Substitutions in an antibody Fv against a DUF3010 family protein

The target is a DUF3010 family protein from Prolixibacteraceae.

Target sequence: MRTCGIEIVNDTALLLCIEKNENGNVEINRLSAKIKLEEPDNSVHVKEFAATIYACLDEINADAIAILKRQSKGQFSAGALSFKIESVIQCYPNKDVRIVAPATVKAFLRKNPIQIQAKYKYQENALNAAHFSMG

Starting Fv, with heavy (HC) and light (LC) chains each numbered sequentially: VH: QVQLQQWGAGLLKPSETLSLTCGVYGESFRFQPWSWVRQPPGKRLEWIGEISTPGIATYHPSLKSRVTISLDMSKNQFSLNLTSVTAADTAVYFCARPNISNSDDFPPWGQGTLVTVSS VL: DIQMTQSPSFVSASVGDRVTITCRASQGIETYLAWYQQKPGKAPKLVIYAASRLQSGVPSRFSGSGSGTEFTLTISSLQPEDFATYYCQHQDENSSFGQGTKLEIK

Co-folded model of the target and the binder:
Amino acid sequence: MRTCGIEIVNDTALLLCIEKNENGNVEINRLSAKIKLEEPDNSVHVKEFAATIYACLDEINADAIAILKRQSKGQFSAGALSFKIESVIQCYPNKDVRIVAPATVKAFLRKNPIQIQAKYKYQENALNAAHFSMG
Amino acid sequence: QVQLQQWGAGLLKPSETLSLTCGVYGESFRFQPWSWVRQPPGKRLEWIGEISTPGIATYHPSLKSRVTISLDMSKNQFSLNLTSVTAADTAVYFCARPNISNSDDFPPWGQGTLVTVSS
Amino acid sequence: DIQMTQSPSFVSASVGDRVTITCRASQGIETYLAWYQQKPGKAPKLVIYAASRLQSGVPSRFSGSGSGTEFTLTISSLQPEDFATYYCQHQDENSSFGQGTKLEIK
Repeated sequence: MRTCGIEIVNDTALLLCIEKNENGNVEINRLSAKIKLEEPDNSVHVKEFAATIYACLDEINADAIAILKRQSKGQFSAGALSFKIESVIQCYPNKDVRIVAPATVKAFLRKNPIQIQAKYKYQENALNAAHFSMG
Repeated sequence: QVQLQQWGAGLLKPSETLSLTCGVYGESFRFQPWSWVRQPPGKRLEWIGEISTPGIATYHPSLKSRVTISLDMSKNQFSLNLTSVTAADTAVYFCARPNISNSDDFPPWGQGTLVTVSS
Repeated sequence: DIQMTQSPSFVSASVGDRVTITCRASQGIETYLAWYQQKPGKAPKLVIYAASRLQSGVPSRFSGSGSGTEFTLTISSLQPEDFATYYCQHQDENSSFGQGTKLEIK
């Protein structure tokens, strides 16, 4: 079983792919990725970003894909660019893409502690979403 | 296994442009950043910037006005240009790919190029 | 920005010695800390990640520990090939490196 967790930060989609090995241990897959969208008002760049994300998700071939939900309003709201990236990813044609709430993920992890650690802090939230999606 | 080899001129005069190229050989993970890092003599490593496919680059804010990182997919190469160099830009320059998975044995780094800017 | 401070700046040691190098972060970084080995004229090589996890292919005489703001790298029985400069690095988006600890032969 292979899952992909996604965190969107500003102009960047952070994809972290995990899978269970033959022993049932969870590993971070080498297909994990960091993909940026610049010039979001240029449709050519948006199309190139979409093609890149879809090729990455095709190669991952995960059983579940989850984007960690971000706030749309308030003091800590995410910028409009991140929601554009979210929409592009939700349009992925070959597999359903879930939006999962951080509080739901946090509650799950409290009862189902993650046994591995990402190498970089910026991967942590994507790893948590991927682990949640694995059940 | 991915291997990185780099080349370019190592001796510059002030105001010249530093130009380095890094060739990527072996298996490569698409969609990951390719980075340039420098190390002034006797000092710590400093991240310069990175580029991911399709050639969209991000730079350290202190260098953004002078730096360009480019990617040539057909040659499997990426490059660094740093304009208007001064003695403060004297460093060993490395190309690198940060290892973000558990499965790679060693993160690939280029061999390093000493760039000296005369005073 | 999170600043990384290493101590000592130099260690003079003999083959077979146990060596400990420390790294302090200006703010809590949990266990997102890597250790690199760098030999003169060479690129850095990852030794430890996640504060305590040994990188594949690195000898088991290397170990790391710590969390929060204080971290250590230990070499349990120093070998000739271990004489190098060691850097800690905060593993996040804009990586912060320590100033290095040079391990020299006594």

All structures and binding outcomes here are computed, not measured.

Trial 1. HC I56L, in CDR-H2, scores above the starting design. The isoleucine packs against target E38, whereas leucine lies along the strand formed by target K34, I35 and K36. Nearby, HC T53 gains contact with target I35, and the HC G55 backbone hydrogen-bonds to target K36. Leucine branches farther from the backbone, which may let the loop settle against this strand. The variant becomes the reference.

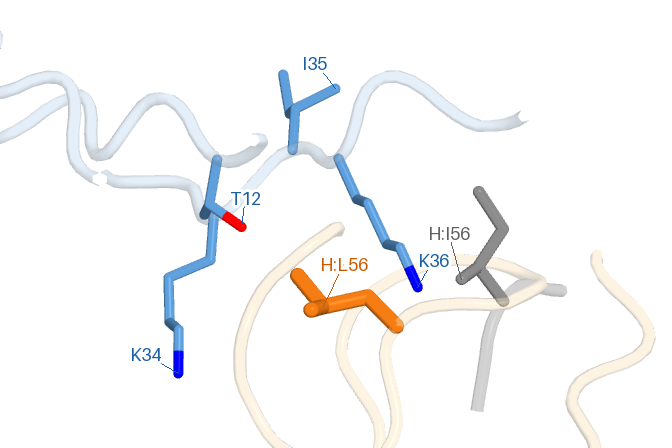
HC I56L near target K34, I35 and K36, with the old binder overlaid on the new pose; close-ups show old side chains gray, new ones orange and target residues blue. Here and below, any dashes link polar atoms that lie close in one sampled model; the description keeps to bonds found in a majority of the models.

Trial 2. LC Q91W, in CDR-L3, is disfavored by the calculation. Glutamine rests against target Y120 and makes a backbone-to-backbone hydrogen bond with target K121. Tryptophan touches target K119 and Y120 but loses that bond, and CDR-H3 loses hydrogen bonds to target K119 and I28. The bulky ring probably displaces the surrounding backbone. The reference is kept.

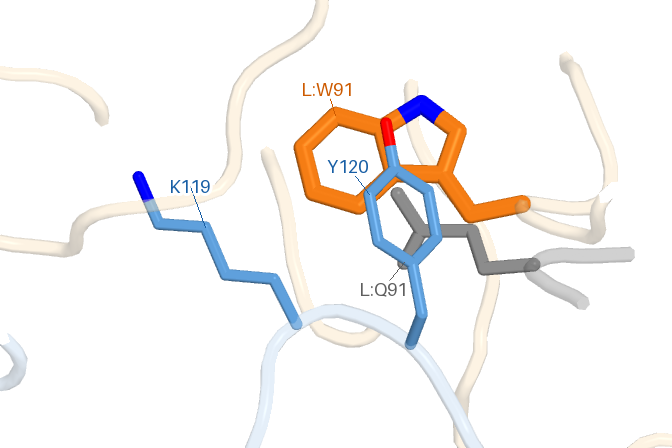
LC Q91W with target K119 and Y120.

Trial 3. HC S103R, in CDR-H3, gives a poorer predicted binder and is dropped. Serine only grazes the target, while arginine forms salt bridges with target E19 and E27. However, HC F31 shifts its backbone hydrogen bond from target K34 to S32, and HC S52 loses contact with target K34. The new charge pairs apparently do not repay the cost of accommodating a long side chain.

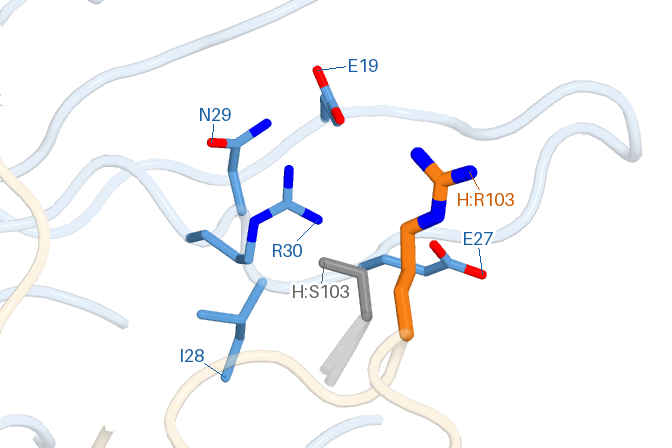
HC S103R with target E19, E27, I28, N29 and R30.

Trial 4. With HC T53N, HC S103R and LC Q91N together, the modelled interaction gets weaker. HC N53, in CDR-H2, gives up the threonine's packing on target I35, and HC R103 again pairs with target E19 and E27. LC N91 preserves the glutamine's contacts with target Y120 and K121. Since HC S103R is disfavored alone, the other substitutions cannot be judged from this result. None is retained.

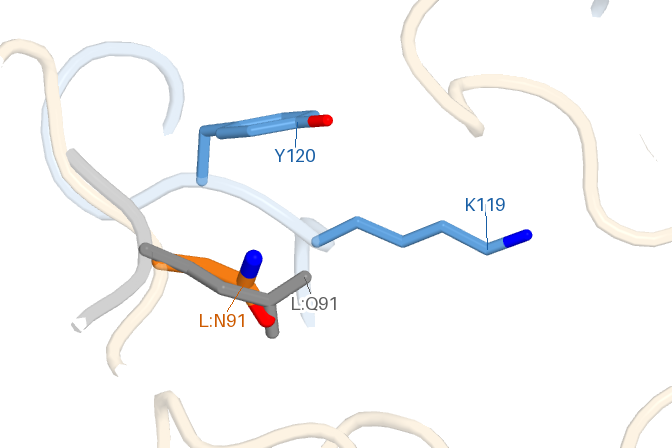
LC Q91N with target K119 and Y120.

Trial 5. The combination of HC R30Y in CDR-H1 with LC T31H and LC Y32D in CDR-L1 scores far below the reference and is discarded. The variant has no reliable pose, so only the original contacts can be described. HC R30 forms a salt bridge with target E59, and LC T31 hydrogen-bonds to target Q117. LC Y32 covers target Q117, A118, Y120 and K121 and hydrogen-bonds to E124. Aspartate would remove that broad surface and bring a negative charge near the glutamate, a plausible but unisolated cause.

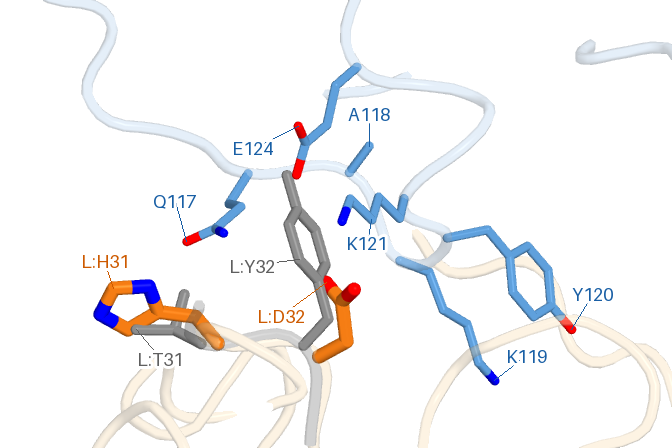
LC Y32D and LC T31H with target residues Q117 through K121 and E124.

Trial 6. HC S52A, HC I100V and LC E30K are jointly predicted to be deleterious. In CDR-H2, alanine loses most of the serine's contact with target K34. In CDR-H3, valine still touches target Y120, but the backbone hydrogen bond to target Q123 disappears. In CDR-L1, lysine trades the glutamate's salt bridge with target K121 for one with E124, removing a like-charge approach. The HC losses may outweigh that relief, and the reference stands.

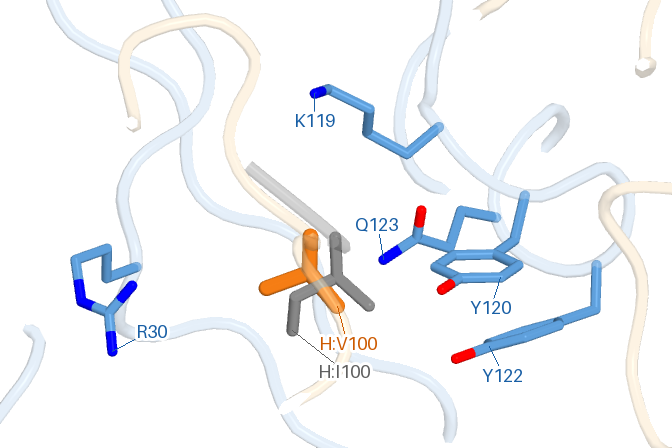
HC I100V with target R30, K119, Y120, Y122 and Q123.

Trial 7. HC F31D, HC Q32V and LC Q55D yield a much poorer predicted binder, which is set aside. Its placement on the target is uncertain. In the reference, HC F31 in CDR-H1 packs against the helix bearing target T52 and C56, and its backbone bonds to target K34. HC Q32 and LC Q55, the latter in CDR-L2, make only marginal contact. Replacing the aromatic ring with a small charged group is therefore the likeliest cause, though it is not tested alone.

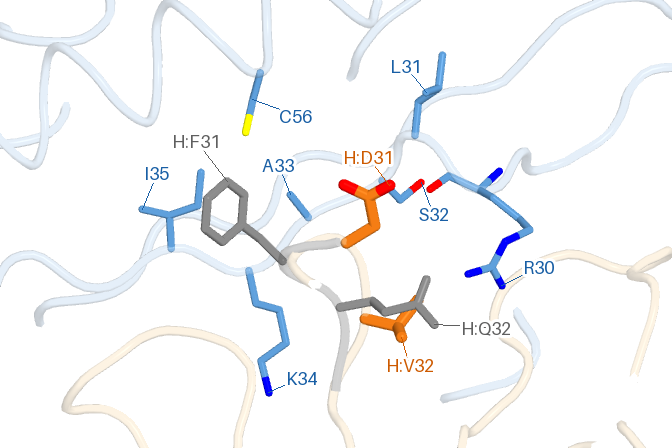
HC F31D and HC Q32V with target R30 through I35 and C56, the variant overlaid on the earlier design's pose.

Trial 8. LC Y49R, a framework substitution, is predicted to be roughly neutral. Tyrosine packs against target K119, while arginine makes no persistent contact. Elsewhere, HC E50 exchanges its salt bridge with target K34 for a hydrogen bond to Y120, and HC S28 gains one to target E59. These changes may offset each other, or the tyrosine may contribute little. The reference is unchanged.

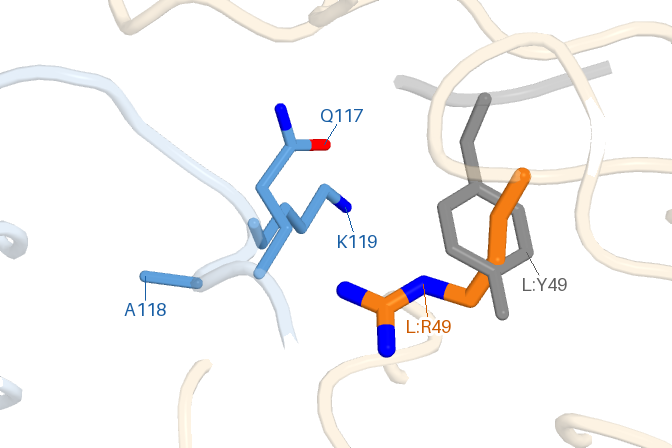
LC Y49R with target Q117, A118 and K119.

Trial 9. HC P33I, LC E30K and LC Q91R are together favored by the calculation. HC I33, in CDR-H1, is as peripheral as the proline, and LC R91 keeps the glutamine's packing on target Y120 and backbone bond with K121. LC K30 again pairs with target E124, which the glutamate presumably repelled. HC F31 moves onto target A55 and E59 and bonds to the S32 backbone. No single substitution can be credited: LC E30K also appears in trial 6, and a similar HC F31 shift in trial 3. All three enter the reference.

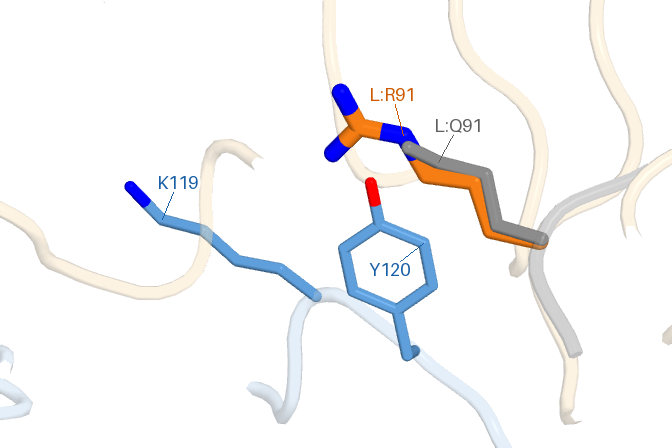
LC Q91R with target K119 and Y120.

Trial 10. HC S52I makes the modelled interaction much weaker and is not kept. In the current reference, this serine both touches target K34 and hydrogen-bonds to its backbone. Isoleucine packs on target A33 and K34, but the bond is gone. A branched, nonpolar group likely crowds the strand and leaves its backbone without a partner. Alanine in trial 6 also lacks the hydroxyl, consistent with a preference for a small polar residue.

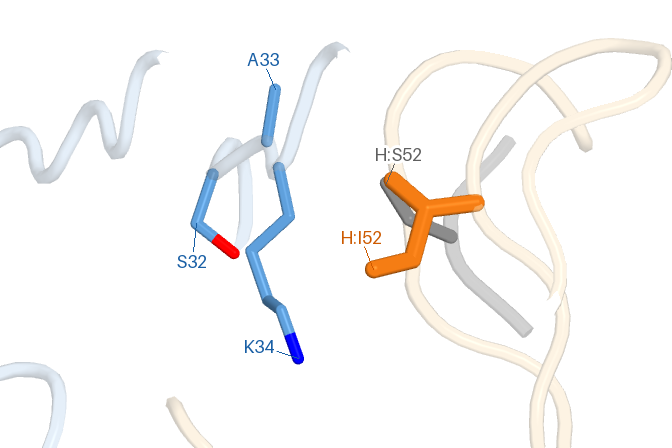
HC S52I with target S32, A33 and K34.

Trial 11. HC N102D, in CDR-H3, is predicted to be beneficial. Aspartate preserves the asparagine's packing on target E27 and hydrogen bonds with the I28 backbone, and adds a salt bridge with target K119. Neighboring contacts rearrange: HC S101 trades hydrogen bonds for packing, and the HC I100 backbone bonds to target Q123. The gain probably comes from adding a complementary charge with almost no change in shape. This variant is the new reference.

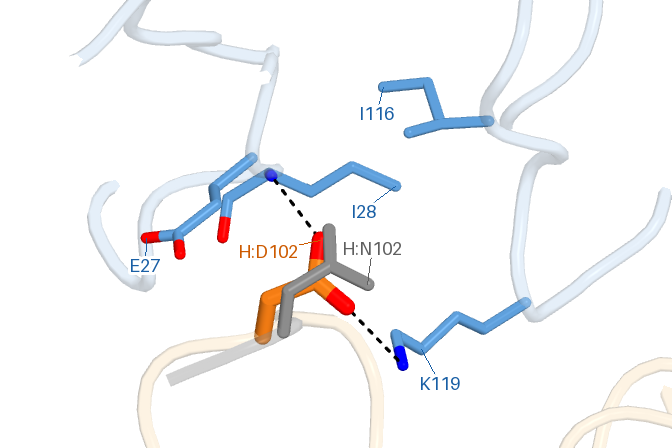
HC N102D with target E27, I28, I116 and K119.

Trial 12. A variant carrying HC R30Y, HC I100Q and LC R91V scores far below the reference. HC Q100 loses the isoleucine's packing on target Y120 and backbone bond to Q123. LC V91 still touches target Y120 but lacks the backbone bond with K121. HC position 30 has little contact before or after, although HC F31 and HC Q32 lose their backbone bonds with target S32. With losses in several loops, the cause cannot be assigned, and nothing is carried forward.

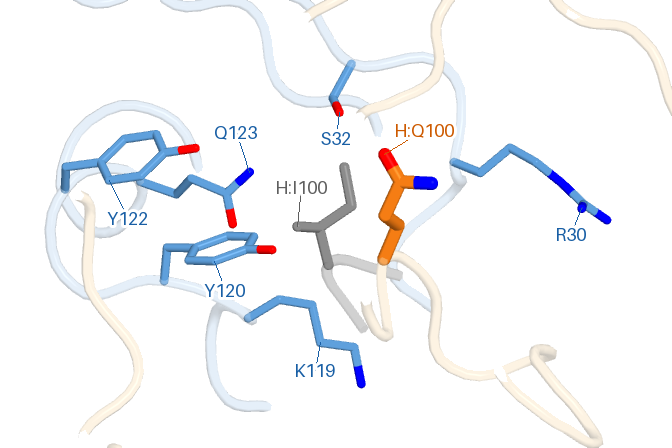
HC I100Q with target R30, S32, K119, Y120, Y122 and Q123.

Trial 13. The calculation disfavors the set HC L56D, HC I100F and HC S103Q, so the reference stays. HC D56 keeps the backbone bond with target K34 but loses the leucine's packing on it and brings a negative charge near target E38. HC F100 leaves target Y120 for L16, S32, Y122 and Q123. HC Q103 retains the serine's bond to the target R30 backbone and adds hydrogen bonds to E19, E27 and N29. Charge repulsion and lost packing may outweigh the added contacts.

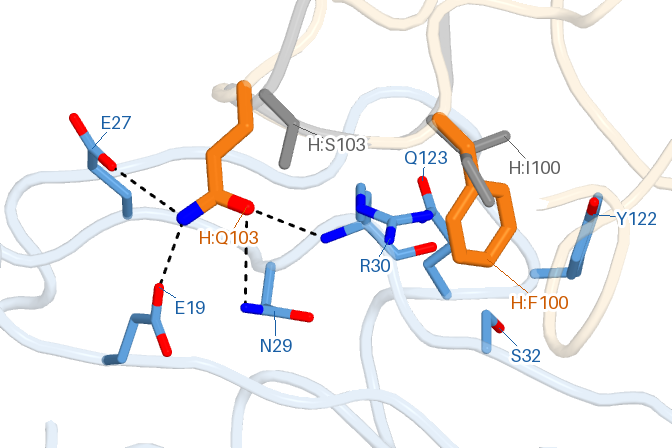
HC I100F and HC S103Q with target E19, E27, N29, R30, S32, Y122 and Q123.

Trial 14. HC S28W, in CDR-H1, produces a poorer predicted binder and is dropped. Neither side chain holds a stable contact with the target, so direct contacts do not explain the result. The backbone bonds from HC Q32 to target S32 and from HC L56 to target K34 are lost, suggesting an indirect effect on loop placement.

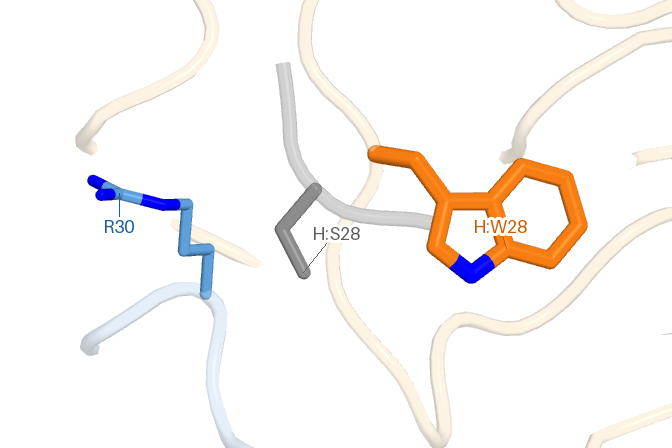
HC S28W with target R30.

The best design overall comes from trial 11 and carries HC P33I, HC I56L, HC N102D, LC E30K and LC Q91R. It is a much better predicted binder than the start, and its interface is modelled with confidence.

Final sequence: VH: QVQLQQWGAGLLKPSETLSLTCGVYGESFRFQIWSWVRQPPGKRLEWIGEISTPGLATYHPSLKSRVTISLDMSKNQFSLNLTSVTAADTAVYFCARPNISDSDDFPPWGQGTLVTVSS VL: DIQMTQSPSFVSASVGDRVTITCRASQGIKTYLAWYQQKPGKAPKLVIYAASRLQSGVPSRFSGSGSGTEFTLTISSLQPEDFATYYCQHRDENSSFGQGTKLEIK

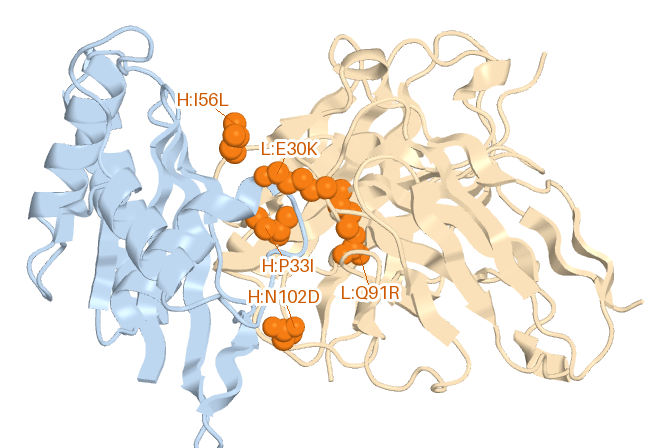
The final complex, with the target pale blue, the binder pale orange and side chains that differ from the start as orange spheres.

The predictions favor a binder that follows the target's backbone at I28, S32 and K34 while covering the segment from Q117 to E124. Along the K34 strand, single substitutions support a small hydroxyl at HC 52 and leucine at HC 56. They also support aspartate at HC 102, facing target K119.

Evidence from combined substitutions is less direct. It favors aromatic residues at HC 31, against the target A55–E59 helix, and at LC 32, over target Y120. It also favors isoleucine at HC 100, lysine at LC 30 opposite target E124, and a residue at LC 91, such as arginine, that preserves the backbone bond with target K121. HC E50 and LC E93 pair with target K34 in the final model but are never varied.

The calculations argue against tryptophan at LC 91 or HC 28, isoleucine at HC 52, arginine at HC 103 and, more tentatively, acidic groups near target E38 or E124. Extra contacts alone do not ensure stronger predicted binding, especially when existing backbone hydrogen bonds are lost.